Scientist: The target is a YciI family protein, and the site mixes charged side chains, exposed hydrophobic ones and open backbone groups. How does a nanobody satisfy them all?

Target sequence: MLFAVLLQDDPERLHLREGHRDEHLAYVAAQGGRIIAVGALRPQPEDEPQGALWLVHADTKEAAQALVEGDPFFKLGLRRSVYIFHWRKGVWSEPFARCMSTIDGETNT

Starting nanobody: QVKLQESGGGLVQPGESLTLSCAVSVRLDNLIVTGWYRQAPGKQREMVASINRGGRTSYLDSVKGRFTVSRDNTKNTVKLQMNSLKPEDTAIYYCNAIRWENGQNYHYWGQGTQVTVSS

Computed backbone of the complex, before any changes:
């Protein structure tokens, strides 16, 4: 199943990104593609990140939540809140649909 | 629902040490992060040191190498060892705990303990 994860950062703990960014990225990369995409959220392009949006492939919401909780940024208390939603296809662009077929190829075969 | 009580603050000379202690009313394993913030007069509150459930620590840059945060899961206490104290460390120090519940972090605070480093 696909999940959308909306993460908001604690404004009093934003300094925790410095020195921990590489560990966070290594964690994401190590999840075997279950964390499909991670994007930092900024009000303007020049601003520091204030949160993130993730696209996650997991069997249950609890499994998606465990992926969030394993993240060094979560363990350090960077996240003020995390919202996890079931994300279902509405309309996908052709490039995105092609990318997602590669991820779900086992299910389609 | 989480109660925090600080102790160990006081007046010291520059270069001296203090140990702050925080008694926590719940098991520390129920909290994702515990630690210390400080607020000097006319300044915003800032994180000084934190320690997570796994024992990983994080520090304000200006205190790295001088301050050490630790926890004792048996006694449900969090400590801040403050060495080589400087006048700019003068502040009210607050114990803090973060509990993760229902997709949100809940912060719990002690009443604070004054640390004054004479100039």
């Amino acid at each position: 199943m696909l999940f959308a994860v909306l993460l908001q950062d604690d404004p009093e703990r934003l300094h925790l990104r410095e020195g921990h960014r590489d560990e966070h990225l290594a964690y994401v990369a190590a999840q075997g593609g279950r964390i499909i995409a991670v994007g930092a959220l900024r009000p303007q392009p020049e601003d520091e990140p204030q949160g993130a949006l993730w696209l996650v492939h997991a069997d249950t919401k609890e499994a998606a939540q465990a992926l969030v909780e394993g993240d060094p940024f979560f363990k350090l208390g960077l996240r003020r809140s995390v919202y996890i939603f079931h994300w279902r296809k509405g309309v996908w662009s052709e490039p995105f649909a092609r990318c997602m077929s590669t991820i779900d190829g086992e299910t389609n075969t | 629902q989480v109660k925090l009580q600080e102790s160990g603050g006081g007046l010291v000379q520059p270069g001296e040490s203090l140990t702050l202690s925080c008694a926590v009313s719940v098991r520390l394993d129920n909290l994702i992060v515990t630690g210390w913030y400080r607020q000097a007069p006319g300044k915003q509150r800032e994180m000084v040191a934190s320690i997570n459930r796994g024992g990983r620590t994080s520090y304000l840059d200006s205190v790295k190498g001088r301050f050490t945060v630790s926890r004792d899961n048996t006694k449900n206490t969090v400590k801040l060892q403050m060495n080589s104290l400087k006048p700019e460390d003068t502040a009210i120090y607050y114990c803090n705990a973060i509990r993760w519940e229902n997709g949100q972090n809940y912060h719990y605070w002690g009443q604070g303990t004054q640390v004054t480093v004479s100039s």

Colleague: We can examine that by substitution, comparing each trial with the working design, the best so far. Every structure and outcome here is a computed prediction, with no laboratory measurement behind it. Numbering is sequential along each chain, without an antibody scheme.

Scientist: In the binder's CDR2, Asn52 hydrogen-bonds to the backbone of the target's Lys75. Does N52T improve affinity?

Colleague: No, predicted affinity drops sharply, and no reliable binding arrangement emerges. Threonine is polar too, but its shorter, branched side chain probably cannot reach that backbone.

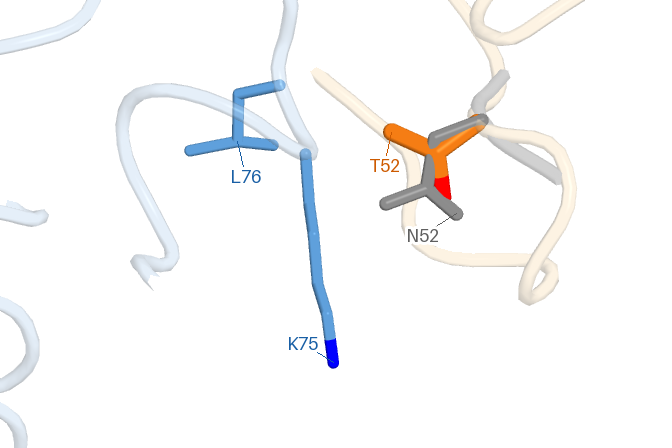
N52T overlaid on the earlier pose near Lys75 and Leu76, with the old side chain gray, the new one orange and target residues blue. These views use one predicted model apiece and draw its polar contacts as dashes; the text counts only contacts that most of the models share.

Scientist: Does N52A, at the same backbone contact, reduce the hold?

Colleague: Yes, the modelled hold is greatly reduced, again without a dependable pose. Alanine has no side-chain hydrogen bond to offer. Together, these trials suggest that asparagine's amide and reach both matter.

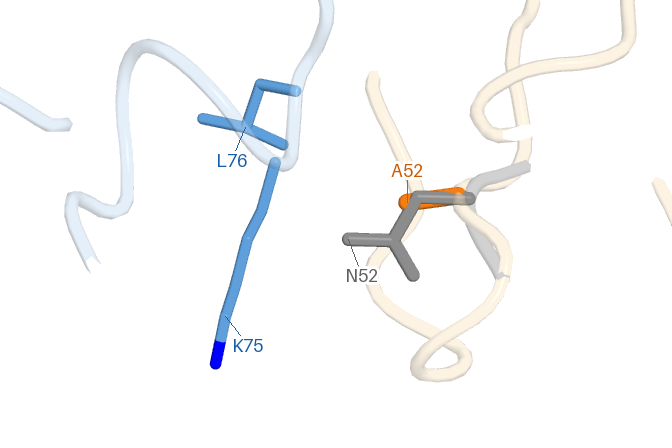
N52A overlaid on the earlier pose, beside the target's Lys75 and Leu76.

Scientist: The binder's Ser50 hydrogen-bonds to the target's Arg13. Should S50W keep, gain or lose binding?

Colleague: It is predicted to lose a great deal, and its placement becomes uncertain. Tryptophan removes the hydroxyl and probably crowds the site.

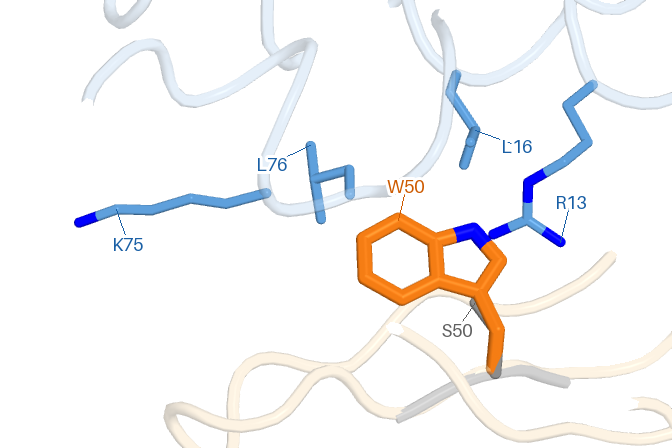
S50W overlaid on the earlier pose, among the target's Arg13, Leu16, Lys75 and Leu76.

Scientist: Gly54, also in CDR2, has no consistent target contact. Does G54D weaken or strengthen the grip?

Colleague: It strengthens the predicted grip. Asp54 forms a salt bridge with the target's Lys75, which plausibly outweighs the binder's Arg56 losing contact with the target's Leu76. G54D enters the working design.

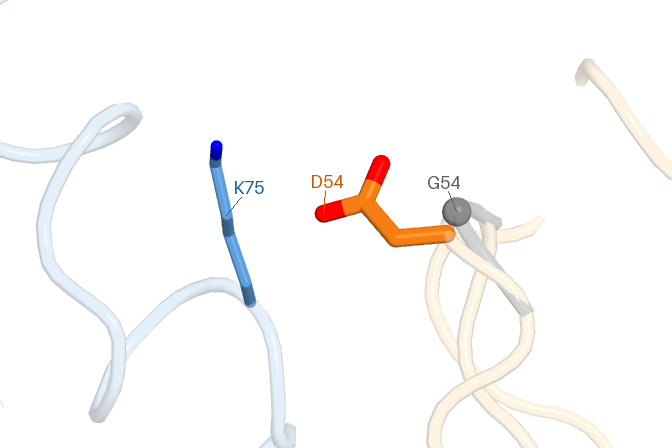
G54D beside the target's Lys75.

Scientist: Is D54Y, at that new salt bridge, deleterious?

Colleague: Yes, it is predicted to be. Tyrosine rests against the target's Lys75, but an uncharged ring apparently cannot replace the pairing of opposite charges.

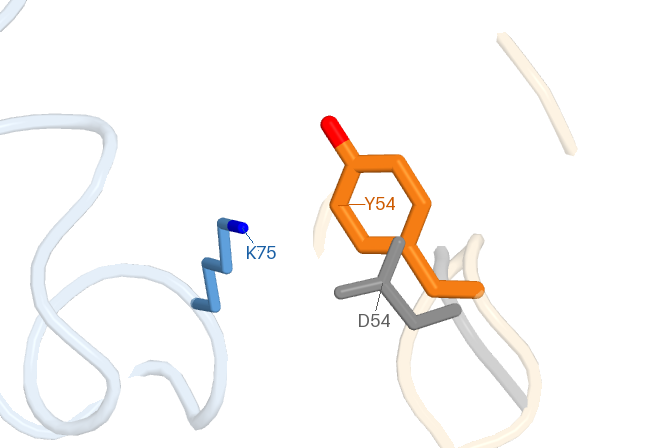
D54Y beside the target's Lys75.

Scientist: The binder's Arg56 hydrogen-bonds to the target's His20 and forms a salt bridge with Glu23. Does R56L improve affinity?

Colleague: No, computed affinity is steady, so Arg56 stays. Leucine gives up both interactions and only grazes the target's Leu76. Perhaps those polar contacts earn little over what water already provides.

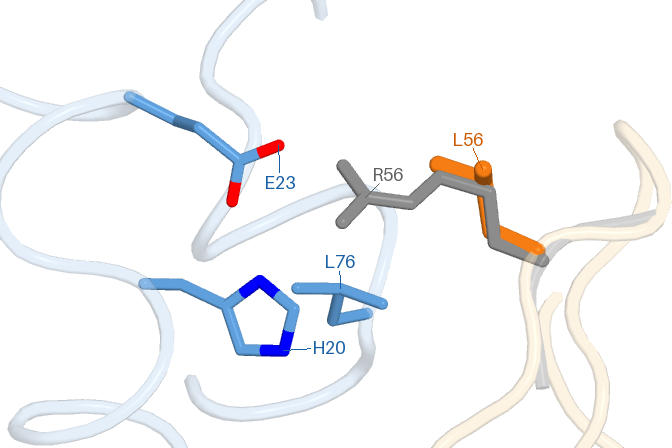
R56L near the target's His20, Glu23 and Leu76.

Scientist: Back at Asp54, paired with the target's Lys75, does D54N reduce the hold?

Colleague: Yes, the predicted hold is reduced. Asparagine only brushes the lysine, although the binder's Arg56 regains contact with the target's Leu76. Since asparagine is nearly aspartate's shape, charge is the likely difference.

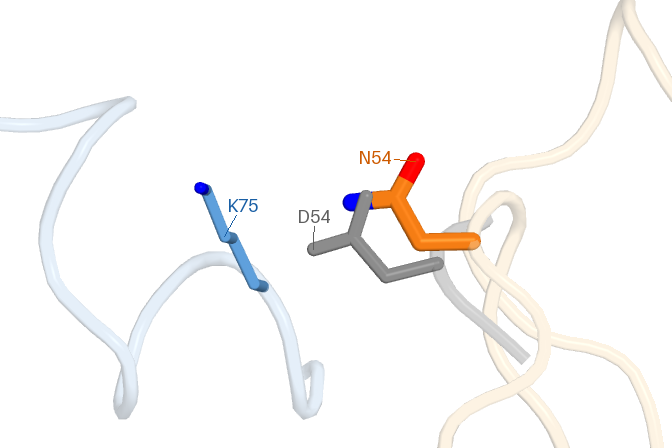
D54N beside the target's Lys75.

Scientist: In CDR3, Trp100 lies against the target's Phe74, Ser81 and Val82. Should W100Y keep, gain or lose binding?

Colleague: It is expected to gain. Tyrosine gives up Ser81, still contacts Phe74 and Val82, and hydrogen-bonds to the target's Gln65. A ring tipped with a hydroxyl seems to suit this partly hydrophobic, partly polar spot. W100Y joins G54D in the working design.

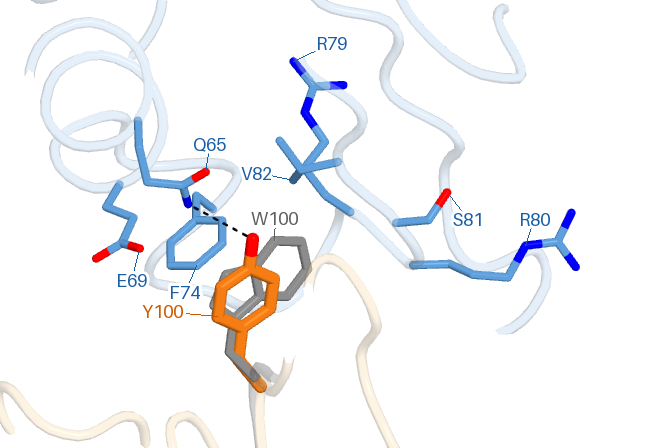
W100Y among target residues including Gln65, Phe74, Ser81 and Val82.

Scientist: The binder's Thr57 makes no lasting target contact. Does T57L weaken or strengthen the grip?

Colleague: Neither, the modelled grip is essentially unchanged, and we keep threonine. Leucine finds no partner either. The binder's Val33 loses contact with the target's Leu76, at no apparent cost.

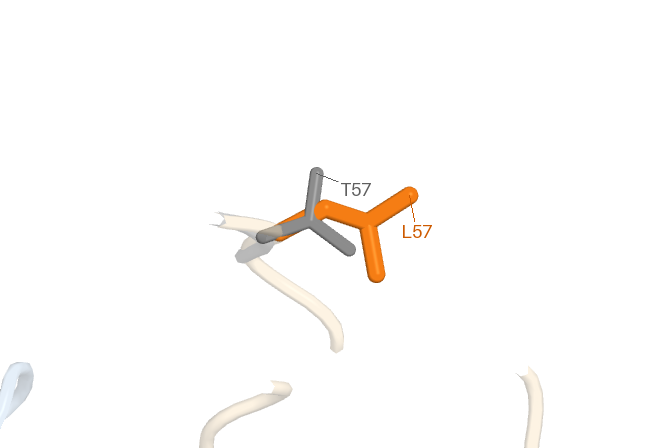
T57L, with no target residue close enough to draw.

Scientist: Gln104 in CDR3 hydrogen-bonds to the target's Tyr83. Is Q104R deleterious?

Colleague: Yes, severely so in the prediction, which yields no trustworthy pose. Arginine is longer and cannot accept hydrogen bonds through its side chain. Its charge may also sit badly near the target's Arg80.

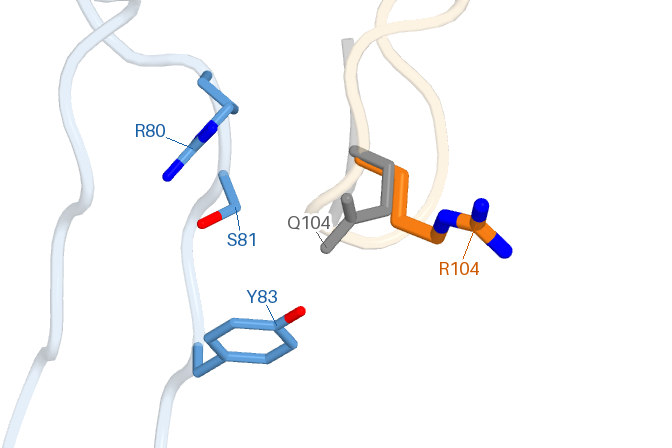
Q104R overlaid on the earlier pose, near the target's Arg80, Ser81 and Tyr83.

Scientist: The binder's Tyr106 has no regular contact with the target. Does Y106H improve affinity?

Colleague: No, predicted affinity is steady, and tyrosine stays. Histidine also remains clear of the target, which probably explains the indifference.

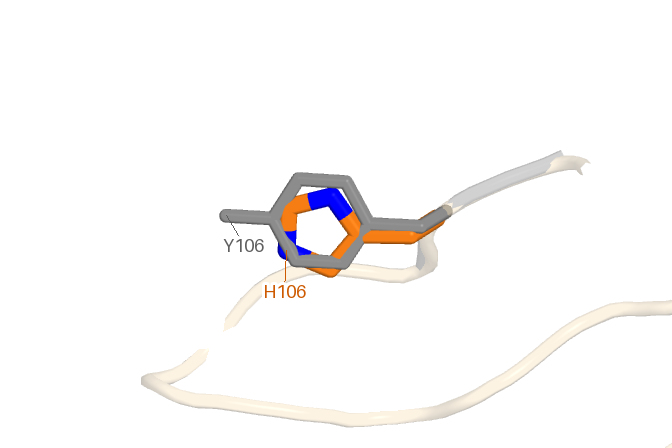
Y106H, with no target residue near enough to show.

Scientist: With Tyr100 now in the binder, Asp54 still pairs with the target's Lys75. Does D54Y reduce the hold in this background?

Colleague: Yes, the computed hold is greatly reduced. The ring again leans on the lysine in place of the salt bridge. The contacts don't explain why the penalty is larger this time.

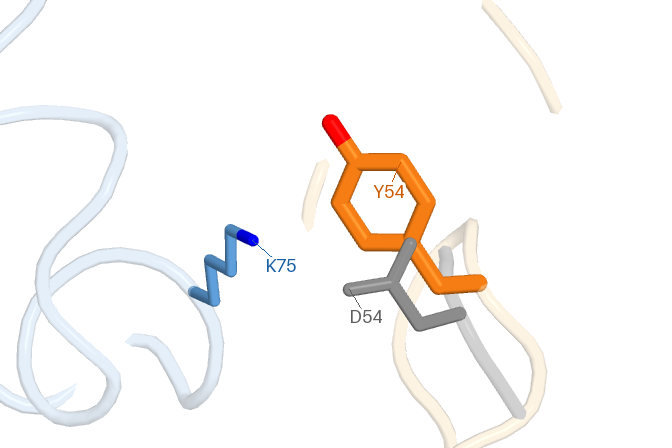
D54Y next to the target's Lys75.

Scientist: Asn105 in CDR3 hydrogen-bonds to the backbone of the target's Arg79. It also rests against Arg80 and shares a backbone-to-backbone hydrogen bond with it. Should N105Y keep, gain or lose binding?

Colleague: It is predicted to lose heavily, with no convincing placement on the target. A bulky ring probably cannot fit where the small amide does, and may pry the paired backbones apart.

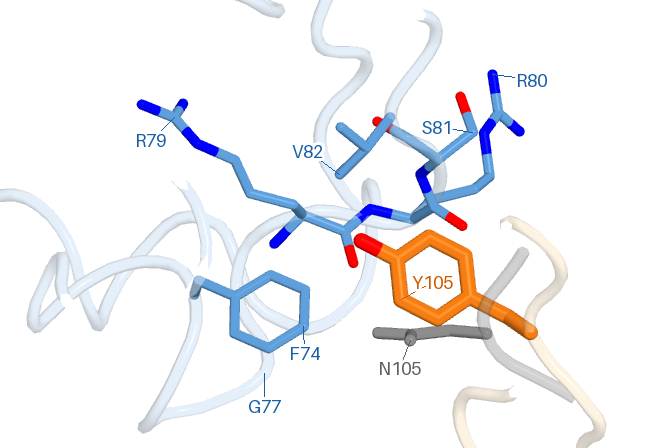
N105Y overlaid on the earlier pose, near target residues including Phe74, Arg79 and Arg80.

Scientist: In the working design, Ile32 of CDR1 only skims the target's Phe74, Lys75 and Gly77. Does I32L weaken or strengthen the grip?

Colleague: It strengthens the modelled grip. Leucine settles against Phe74, perhaps because branching farther from the backbone fits the ring better. Elsewhere, the binder's Met47 gains contact with the target's Arg13, while its Val33 leaves the target's Leu76. I32L is carried forward.

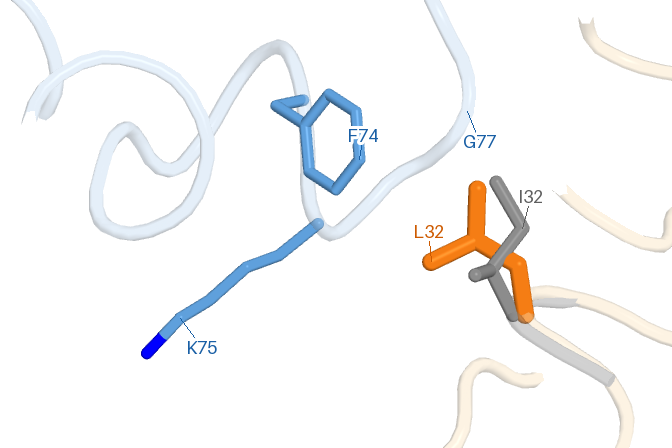
I32L beside the target's Phe74, Lys75 and Gly77.

Scientist: Asp29, also in CDR1, has no stable target contact. Is D29S deleterious?

Colleague: No, it is predicted to be neutral, and Asp29 stays. Serine makes no consistent contact either, so charge here seems to matter little.

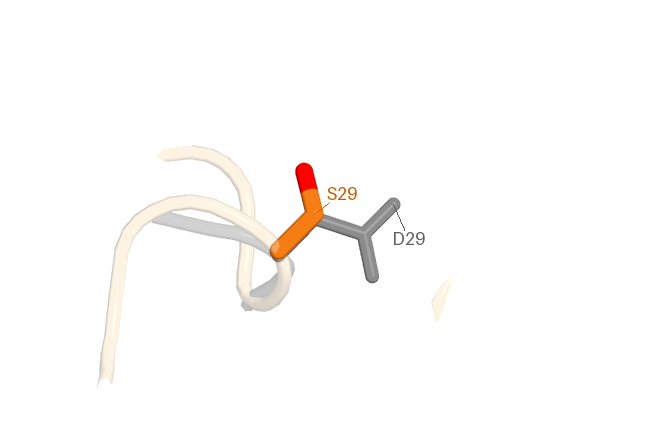
D29S, with no target residue within drawing range.

Scientist: The binder's Arg56 still engages the target's His20 and Glu23. Does R56L improve affinity now that we have Leu32 and Tyr100?

Colleague: No, predicted affinity is again steady, and we retain arginine. The binder's Leu56 and Val33 both meet the target's Leu76, while its Ser58 takes up a hydrogen bond to the target's His20. These may offset the lost contacts, though the earlier R56L trial is neutral with less compensation.

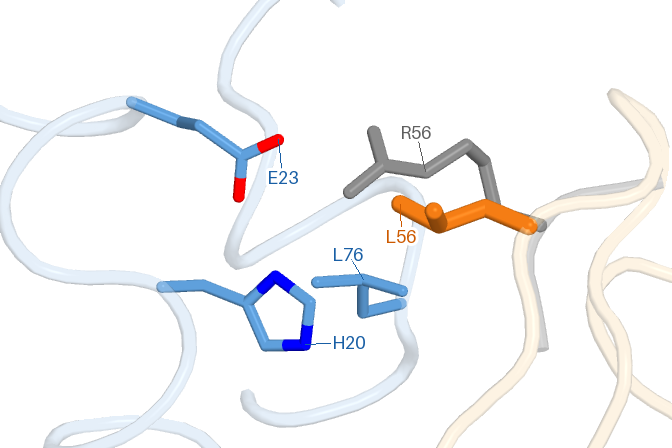
R56L with the target's His20, Glu23 and Leu76.

Scientist: Does S50I reduce the hold, given that Ser50 hydrogen-bonds to the target's Arg13?

Colleague: Yes, the expected hold is reduced. Isoleucine presses against the target's Arg13, Leu16 and Leu76. The binder's Val33 also regains Leu76, and its Ser58 touches and hydrogen-bonds to the target's His20. Those additions apparently cannot repay losing the small hydroxyl, which tryptophan lacks too.

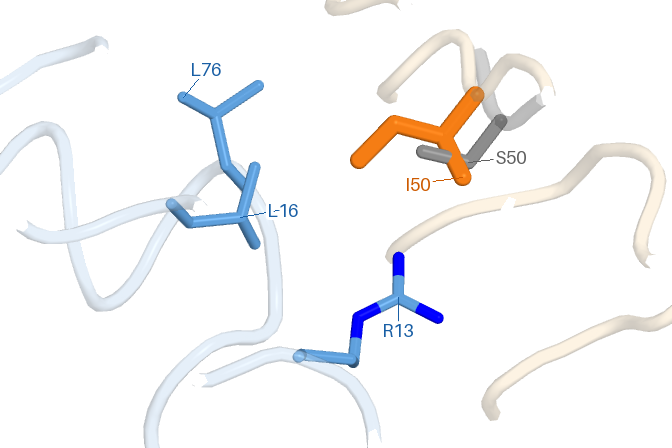
S50I among the target's Arg13, Leu16 and Leu76.

Scientist: Which design comes out best overall?

Colleague: The one carrying I32L+G54D+W100Y. It is predicted to bind far better than the start, although its interface is modelled with only moderate confidence.

Final sequence: QVKLQESGGGLVQPGESLTLSCAVSVRLDNLLVTGWYRQAPGKQREMVASINRDGRTSYLDSVKGRFTVSRDNTKNTVKLQMNSLKPEDTAIYYCNAIRYENGQNYHYWGQGTQVTVSS

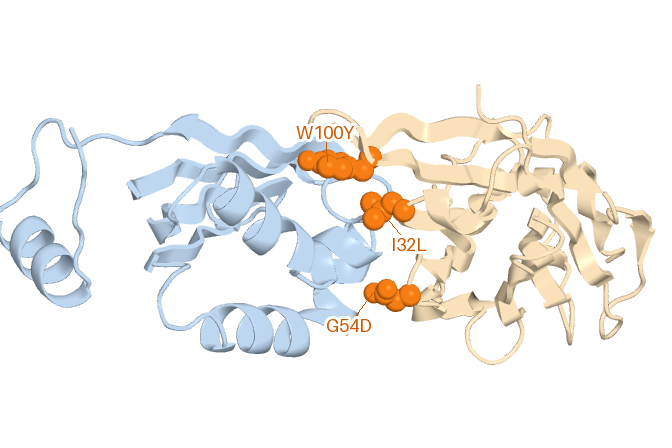
The whole final complex, with the target pale blue, the binder pale orange and side chains that differ from the start as orange spheres.

Scientist: So what does this target want from a binder?

Colleague: The predictions favor a negative charge at binder position 54, facing the target's Lys75, and Leu32 and Tyr100 against its Phe74, with the tyrosine hydroxyl reaching Gln65. They also favor keeping compact or uncharged polar side chains in place: Ser50 for the target's Arg13, Asn52 for its Lys75 backbone, Gln104 for its Tyr83 and Asn105 for its Arg79 backbone.

Other modelled contacts go untested. The binder's Tyr37, Arg45, Met47 and Ile98 cover the target's Glu12, Arg13 and His15, while its Gly103 pairs with the target's Val82 backbone and its His107 bonds to Asp10. Binder positions 29, 56, 57 and 106 tolerate the substitutions tried, without gain.

The predictions argue against large hydrophobic side chains at 50 or 105, shortening 52, neutralizing 54 and placing arginine at 104. Extra surface contact appears to be a poor trade here for a well-placed polar bond at those positions.